# Nanobody mutations against a RelE/ParE family toxin

The target was a type II toxin-antitoxin system RelE/ParE family toxin: MIKNFADTETERLFATGKSRRLPPDILRRVVKRLTQLDAATMVEDLRIPPSNRLEPLGGNRSGQWSVRINDQWRLCFRFVGGDALDVEIVDYH

The starting binder was a nanobody: QLQLVESGGGLVQAGGSLRLSCTASGSYFWIGWFRQGPGKEREFVASITVAGGSTYYVDSVKGRFTISRDNAKNTLYLQMNSLKSEDTAVYYCAANTLSERGVETHWGKGTRVTVSS

Co-folded model of the target and the binder:
């Protein structure tokens, strides 16, 4: 279950169902990934479908995971005890 | 084709309680309550996600209002306790669906809540 966000725009979309700042062309995929993340009980649930490209992150994001939204955008989060924390949409140019 | 029907509004004294209901006739991934007070813009009140059941509240209702869903009845509830005059508004049920075009918001007709002092 998603417990908190590191990104105000992602939180607004998930909390209120509305967003004006996220690119319109990714909103459908963002909602799908957030729905999957909210339903997950273990991080491995997100390996399906394989197009999620679930990966552990390193460097200054060590301890986080990511799933793919598209070639440019990823959903990053921590996953602890069945809960997703610090959820945010990240630009991966 | 998603239809939302609110009920449970009425007149209540300050400090009292009401429970609002919203019956949905289809599927959605997000559902919540908005309200519009006299002379004000429509504002978010509370929401719940379908998948994980995560809940969100506007600060002014935290600790007083509780949102919940009954999956079997496809019904959303808002338990409103310790009501104040500033809670006077038309309360709207709203739900979001996914389509090929993106996220679509569906609105009910609203149910009026009046809190008398």
């Amino acid at each position: 279950m998603i417990k908190n966000f590191a990104d105000t725009e992602t939180e607004r979309l998930f909390a209120t169902g509305k967003s004006r700042r996220l690119p319109p062309d990714i909103l459908r995929r963002v909602v799908k990934r957030l729905t999957q993340l909210d339903a997950a009980t273990m991080v491995e649930d997100l390996r399906i479908p394989p197009s999620n490209r679930l990966e552990p992150l390193g460097g200054n994001r060590s301890g986080q995971w990511s799933v793919r939204i598209n070639d440019q955008w990823r959903l990053c989060f921590r996953f602890v005890g069945g809960d997703a924390l610090d959820v945010e949409i990240v630009d991966y140019h | 084709q998603l239809q939302l029907v609110e009920s449970g509004g009425g007149l209540v004294q300050a400090g009292g309680s009401l429970r609002l209901s919203c019956t949905a006739s289809g599927s959605y991934f997000w559902i919540g309550w908005f309200r519009q007070g006299p002379g004000k813009e429509r504002e978010f009140v509370a929401s719940i996600t379908v998948a994980g059941g995560s809940t969100y509240y506007v600060d002014s209702v935290k600790g007083r209002f509780t949102i919940s869903r009954d999956n079997a009845k496809n019904t959303l509830y808002l338990q409103m306790n310790s009501l104040k005059s500033e809670d006077t508004a038309v309360y709207y049920c709203a739900a979001n669906t996914l389509s090929e075009r993106g996220v679509e918001t569906h609105w009910g007709k609203g149910t009026r809540v009046t809190v008398s002092s």

The site combined the toxin's helical residues E11, L13 to T16, L27, R28, V31, K32, T35, D38 and A39 with its loop residues M1, I2, F5, G17 and K18. Numbering runs sequentially along each chain, without an antibody scheme.

All structures were computed, and every verdict on binding is a prediction drawn from them, not a measurement. Each candidate carried nanobody mutations made on the baseline, the best design up to that point.

1. The first candidate changed N to F at position 96, where the asparagine had hydrogen-bonded to the backbone of toxin G17. It scored below the starting design. The complex could not be modelled reliably, though a phenylalanine side chain cannot make that bond.

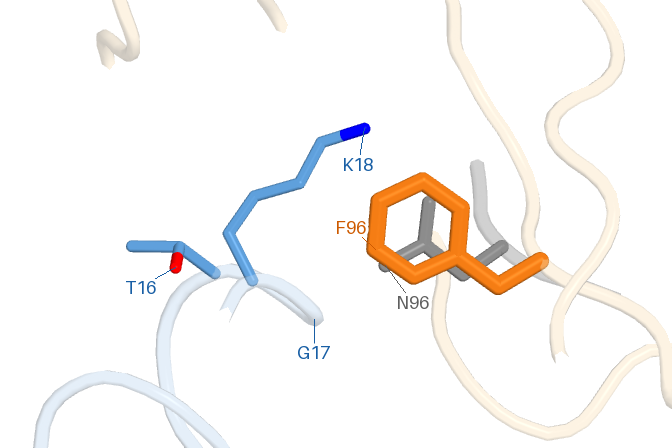
N to F at position 96, old side chain gray and new orange, with toxin T16, G17 and K18 in blue. The close-ups each come from a single predicted structure, whose polar contacts are dashed; some don't hold up in repeat predictions, and the text doesn't count them.

2. S to W at position 54 replaced a serine that hydrogen-bonded to toxin D38 and the backbone of I2. The mutation was predicted to be very harmful. No dependable structure emerged, but tryptophan lacks the hydroxyl and may have been too bulky.

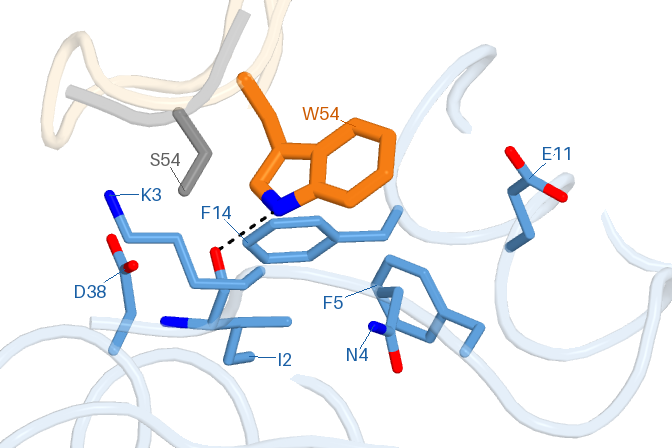
S to W at position 54, with toxin residues including I2, F14 and D38.

3. This candidate combined N to F at position 96 with T to Q at position 105. N96 had bonded to the toxin's G17 backbone, while T105 had no lasting contact. The pair scored far above the starting design and became the baseline. F96 rested against toxin G17 and K18, and Q105 grazed K18, although the nanobody's T49 and G52 lost their bonds to D38. Since F96 alone had scored lower, Q105 apparently made the difference, by itself or together with F96. Its faint contact does not explain how.

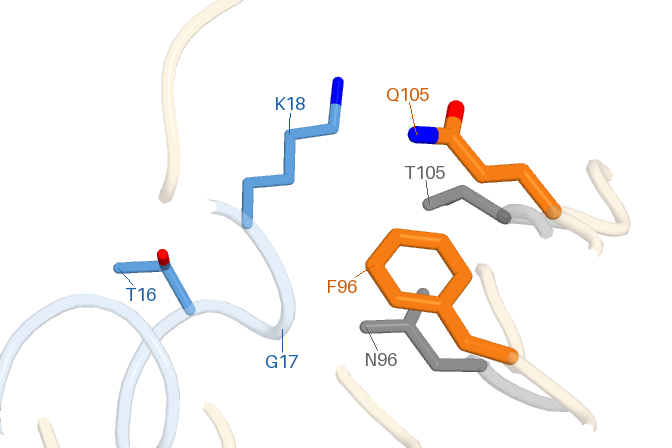
N to F at position 96 and T to Q at position 105, with toxin T16, G17 and K18.

4. F to W at position 29 enlarged a ring that lay against toxin V31. The candidate was predicted to bind better and was carried forward. W29 kept V31 and also reached G17, suggesting that the larger ring bridged the two parts of the site.

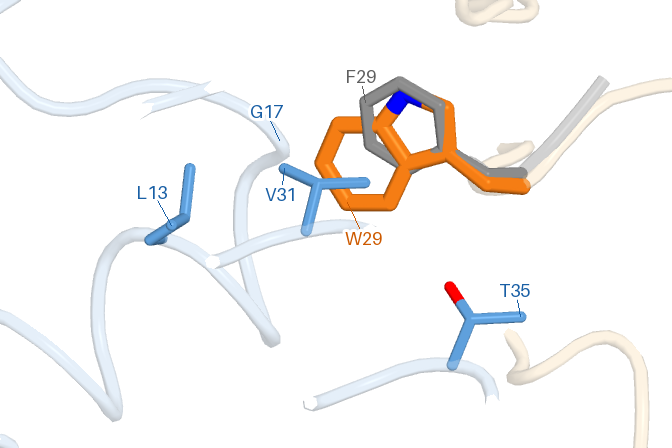
F to W at position 29, with toxin L13, G17, V31 and T35.

5. Next came W to M at position 29, exchanging the ring on toxin G17 and V31 for a flexible chain. It scored far below the baseline. M29 met toxin T35 instead, and hydrogen bonds regained elsewhere with D38 did not compensate. A broad aromatic face probably suited this spot better.

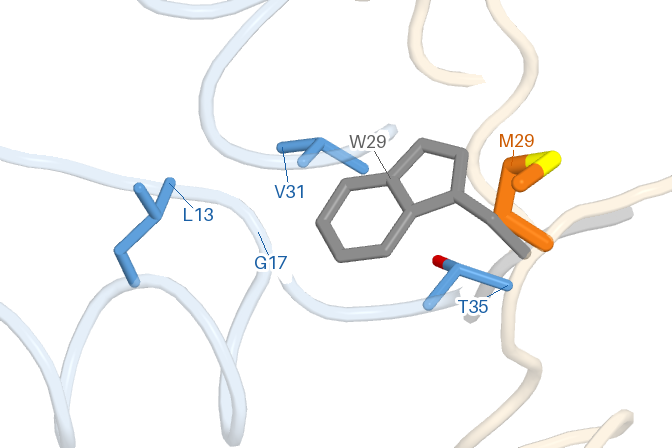
W to M at position 29, with toxin L13, G17, V31 and T35.

6. Y to V at position 56 altered a residue nestled against toxin F14 and A15. Predicted binding was much worse. The binder's placement was uncertain, but valine was plausibly too short to cover that nonpolar patch.

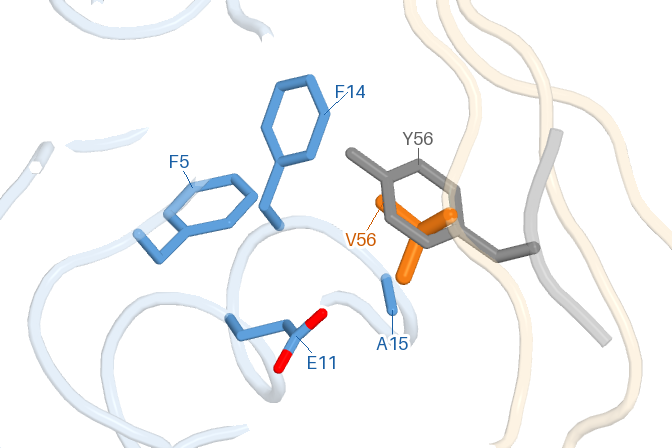
Y to V at position 56, with toxin F5, E11, F14 and A15.

7. W to K at position 29 came with S to G at position 54. W29 had covered toxin G17 and V31, while S54 only brushed I2 in this baseline. Together they were predicted to be very harmful, and gave no trustworthy structure. A charge beside V31 may have been costly, but neither mutation was tested alone.

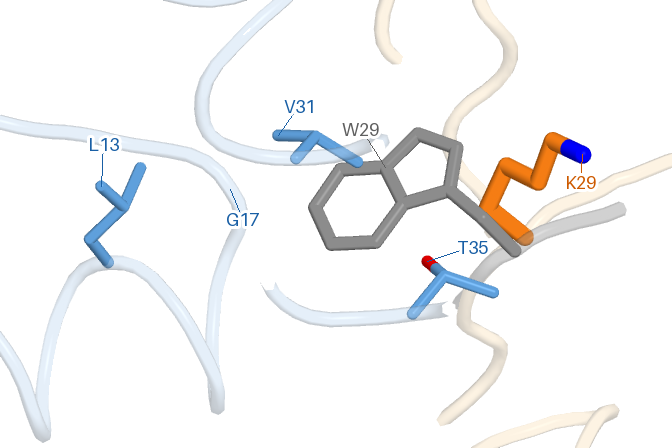
W to K at position 29, with toxin L13, G17, V31 and T35.

8. This candidate changed G to Y at position 52 and L to Q at position 98. G52 had skimmed toxin M1 and D38, and L98 had leaned on R28, V31 and K32. It scored far below the baseline and could not be placed with confidence. Crowding at 52 or the loss of nonpolar contact at 98 could have been responsible.

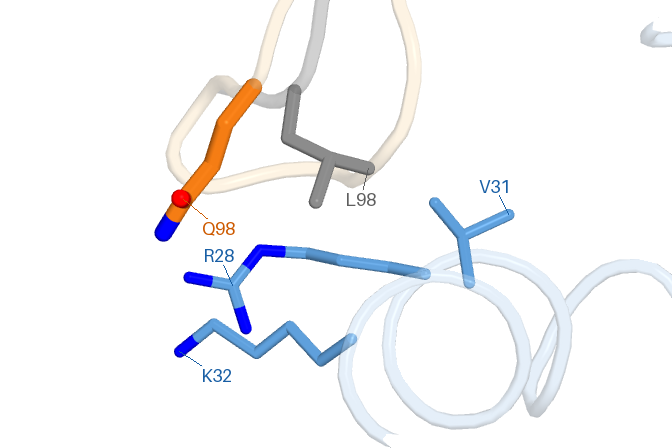
L to Q at position 98, laid onto the earlier design's pose, with toxin R28, V31 and K32.

9. W to G at position 30 removed a side chain that contacted toxin A15, T16 and G17 and hydrogen-bonded to the A15 backbone. The mutation was predicted to be helpful and joined the baseline. G30 itself made no steady contact, but other nanobody residues adjusted: W29 reached toxin F14, F34 traded K18 for T16, and T49 regained its bond to D38, while A51 and F96 each lost a contact. The large ring may have kept its neighbours from settling.

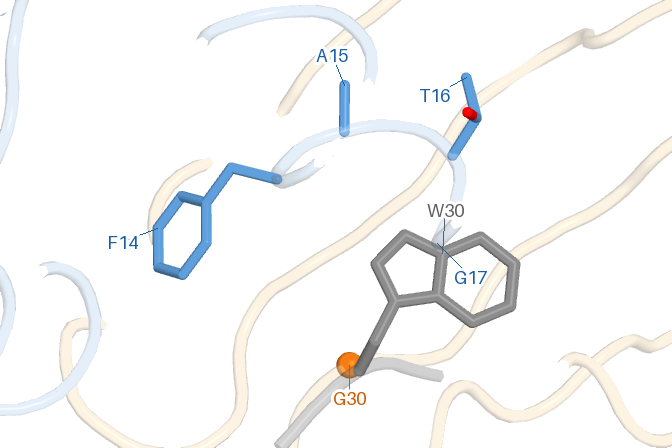
W to G at position 30, with toxin F14, A15, T16 and G17.

10. G to L at position 52 was paired with L to N at position 98. The G52 backbone now bonded to toxin D38, and L98 still lay across R28, V31 and K32. The candidate was predicted to bind much worse, with no reliable arrangement. As in candidate 8, added bulk at 52 and polarity at 98 were inseparable suspects.

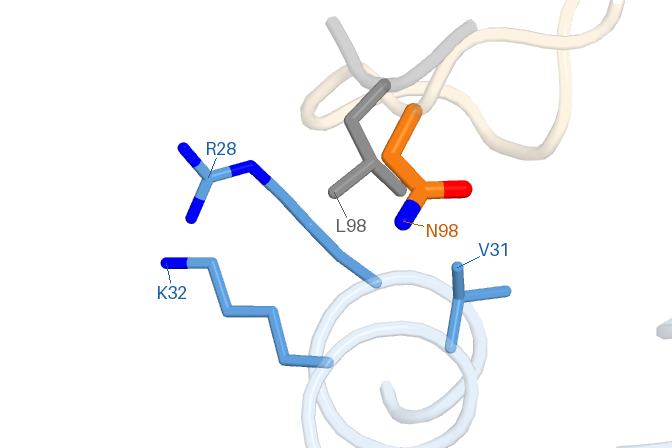
L to N at position 98, laid onto the earlier design's pose, with toxin R28, V31 and K32.

11. G to Y at position 53 added a ring where glycine had lightly touched toxin M1 and D38. It was predicted to be harmless, and the baseline stayed unchanged. Y53 made the same faint contacts, so its ring probably pointed away from the toxin.

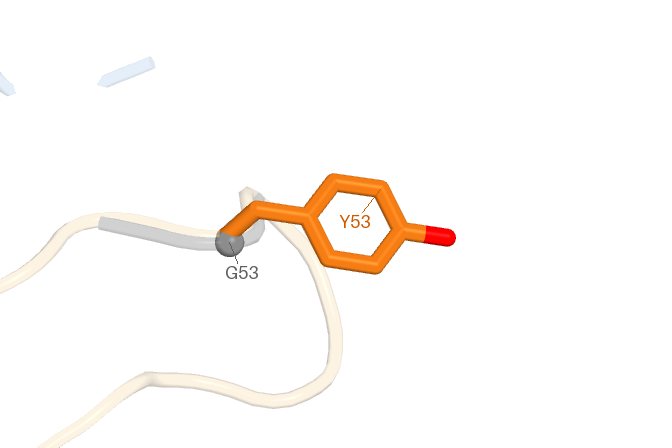
G to Y at position 53, with no toxin residue close enough to draw.

12. F to T at position 96 replaced a ring that by now spanned toxin A15, T16 and G17. The result scored far below the baseline. Its geometry was unresolved, but a small polar residue likely could not cover that stretch as the ring had.

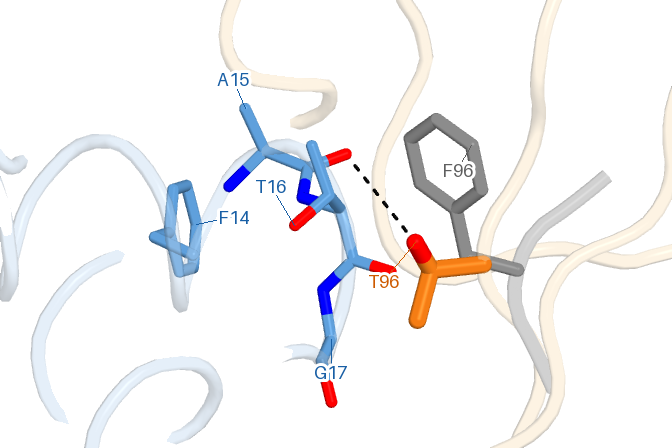
F to T at position 96, with toxin F14, A15, T16 and G17.

13. T to S at position 49 trimmed a methyl group from a residue that touched toxin F14 and hydrogen-bonded to D38. It scored about level with the baseline and was not kept. S49 preserved both interactions, suggesting that the methyl was dispensable.

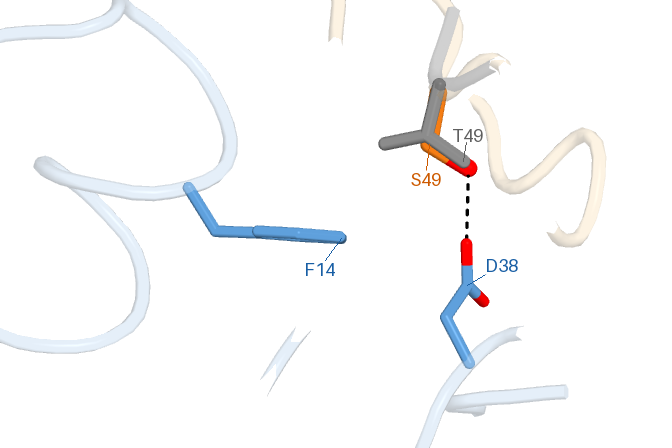
T to S at position 49, with toxin F14 and D38.

14. W to V at position 29 accompanied G to Y at position 52. W29 had contacted toxin F14, G17 and V31, and the G52 backbone had bonded to D38. The combination was predicted to be very harmful, and no convincing complex formed in the model. Lost reach at 29, crowding at 52 or both may have contributed.

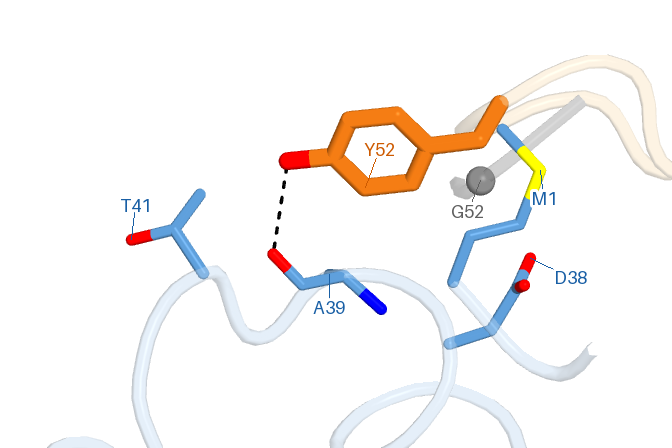
G to Y at position 52, with toxin M1, D38, A39 and T41.

15. This candidate changed W to S at position 29 and Q to L at position 105. W29 had bridged toxin F14, G17 and V31, while Q105 now bonded to the T16 backbone and lay against G17 and K18. Predicted binding was much worse. S29 had no stable contact and L105 kept only K18. Losing either the ring or the hydrogen bond could have explained the drop.

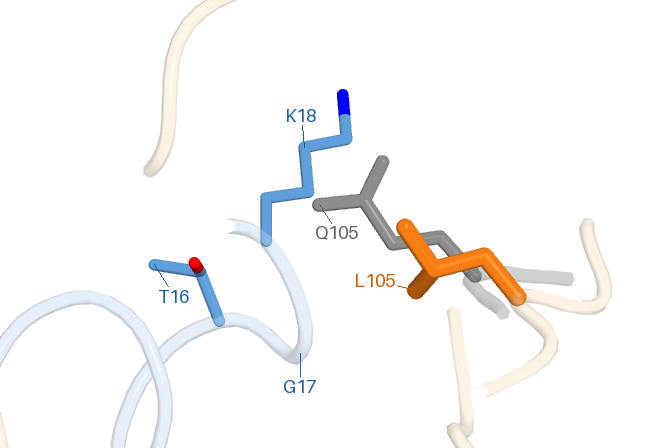
Q to L at position 105, with toxin T16, G17 and K18.

16. E to N at position 104 removed the charge from a residue with no persistent toxin contact. It scored about the same as the baseline and was not adopted. N104 merely grazed toxin G17, consistent with a position at the edge of the interface.

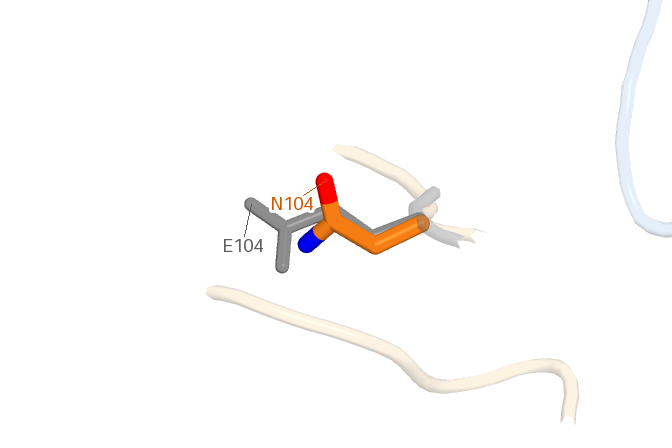
E to N at position 104, with no toxin residue close enough to draw.

The best design overall was candidate 9, which scored far above the start and had a confidently modelled interface. It carried F to W at position 29, W to G at position 30, N to F at position 96 and T to Q at position 105.

Its sequence was: QLQLVESGGGLVQAGGSLRLSCTASGSYWGIGWFRQGPGKEREFVASITVAGGSTYYVDSVKGRFTISRDNAKNTLYLQMNSLKSEDTAVYYCAAFTLSERGVEQHWGKGTRVTVSS

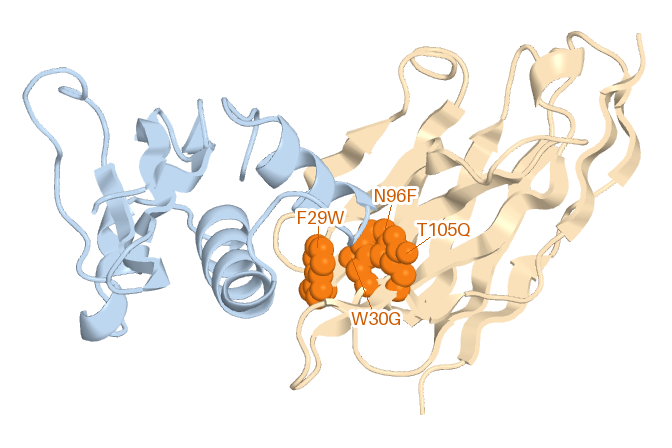
The final complex, with the toxin pale blue, the nanobody pale orange and the side chains that differ from the start as orange spheres.

For this toxin, the predictions favored aromatic cover over its F14 to G17 stretch, supplied by the nanobody's W29, Y56 and F96, with W29 also reaching toxin V31. F96 was favored in the company of Q105, which bonded to the toxin's T16 backbone in the best design. More bulk was not always better: at position 30, glycine scored above tryptophan.

Around toxin D38, the predictions favored small hydrogen-bonding residues on the binder: threonine or serine at 49, serine at 54 and probably glycine at 52. Leucine at 98 appeared to suit toxin V31 and the flanking R28 and K32, although 52 and 98 were only mutated in double changes. Binder positions 53 and 104 tolerated the mutations tried. The changes to avoid were removing the rings at 29, 56 or 96, placing a large residue at 54 and, less certainly, adding bulk at 52, polarity at 98 or a nonpolar side chain at 105.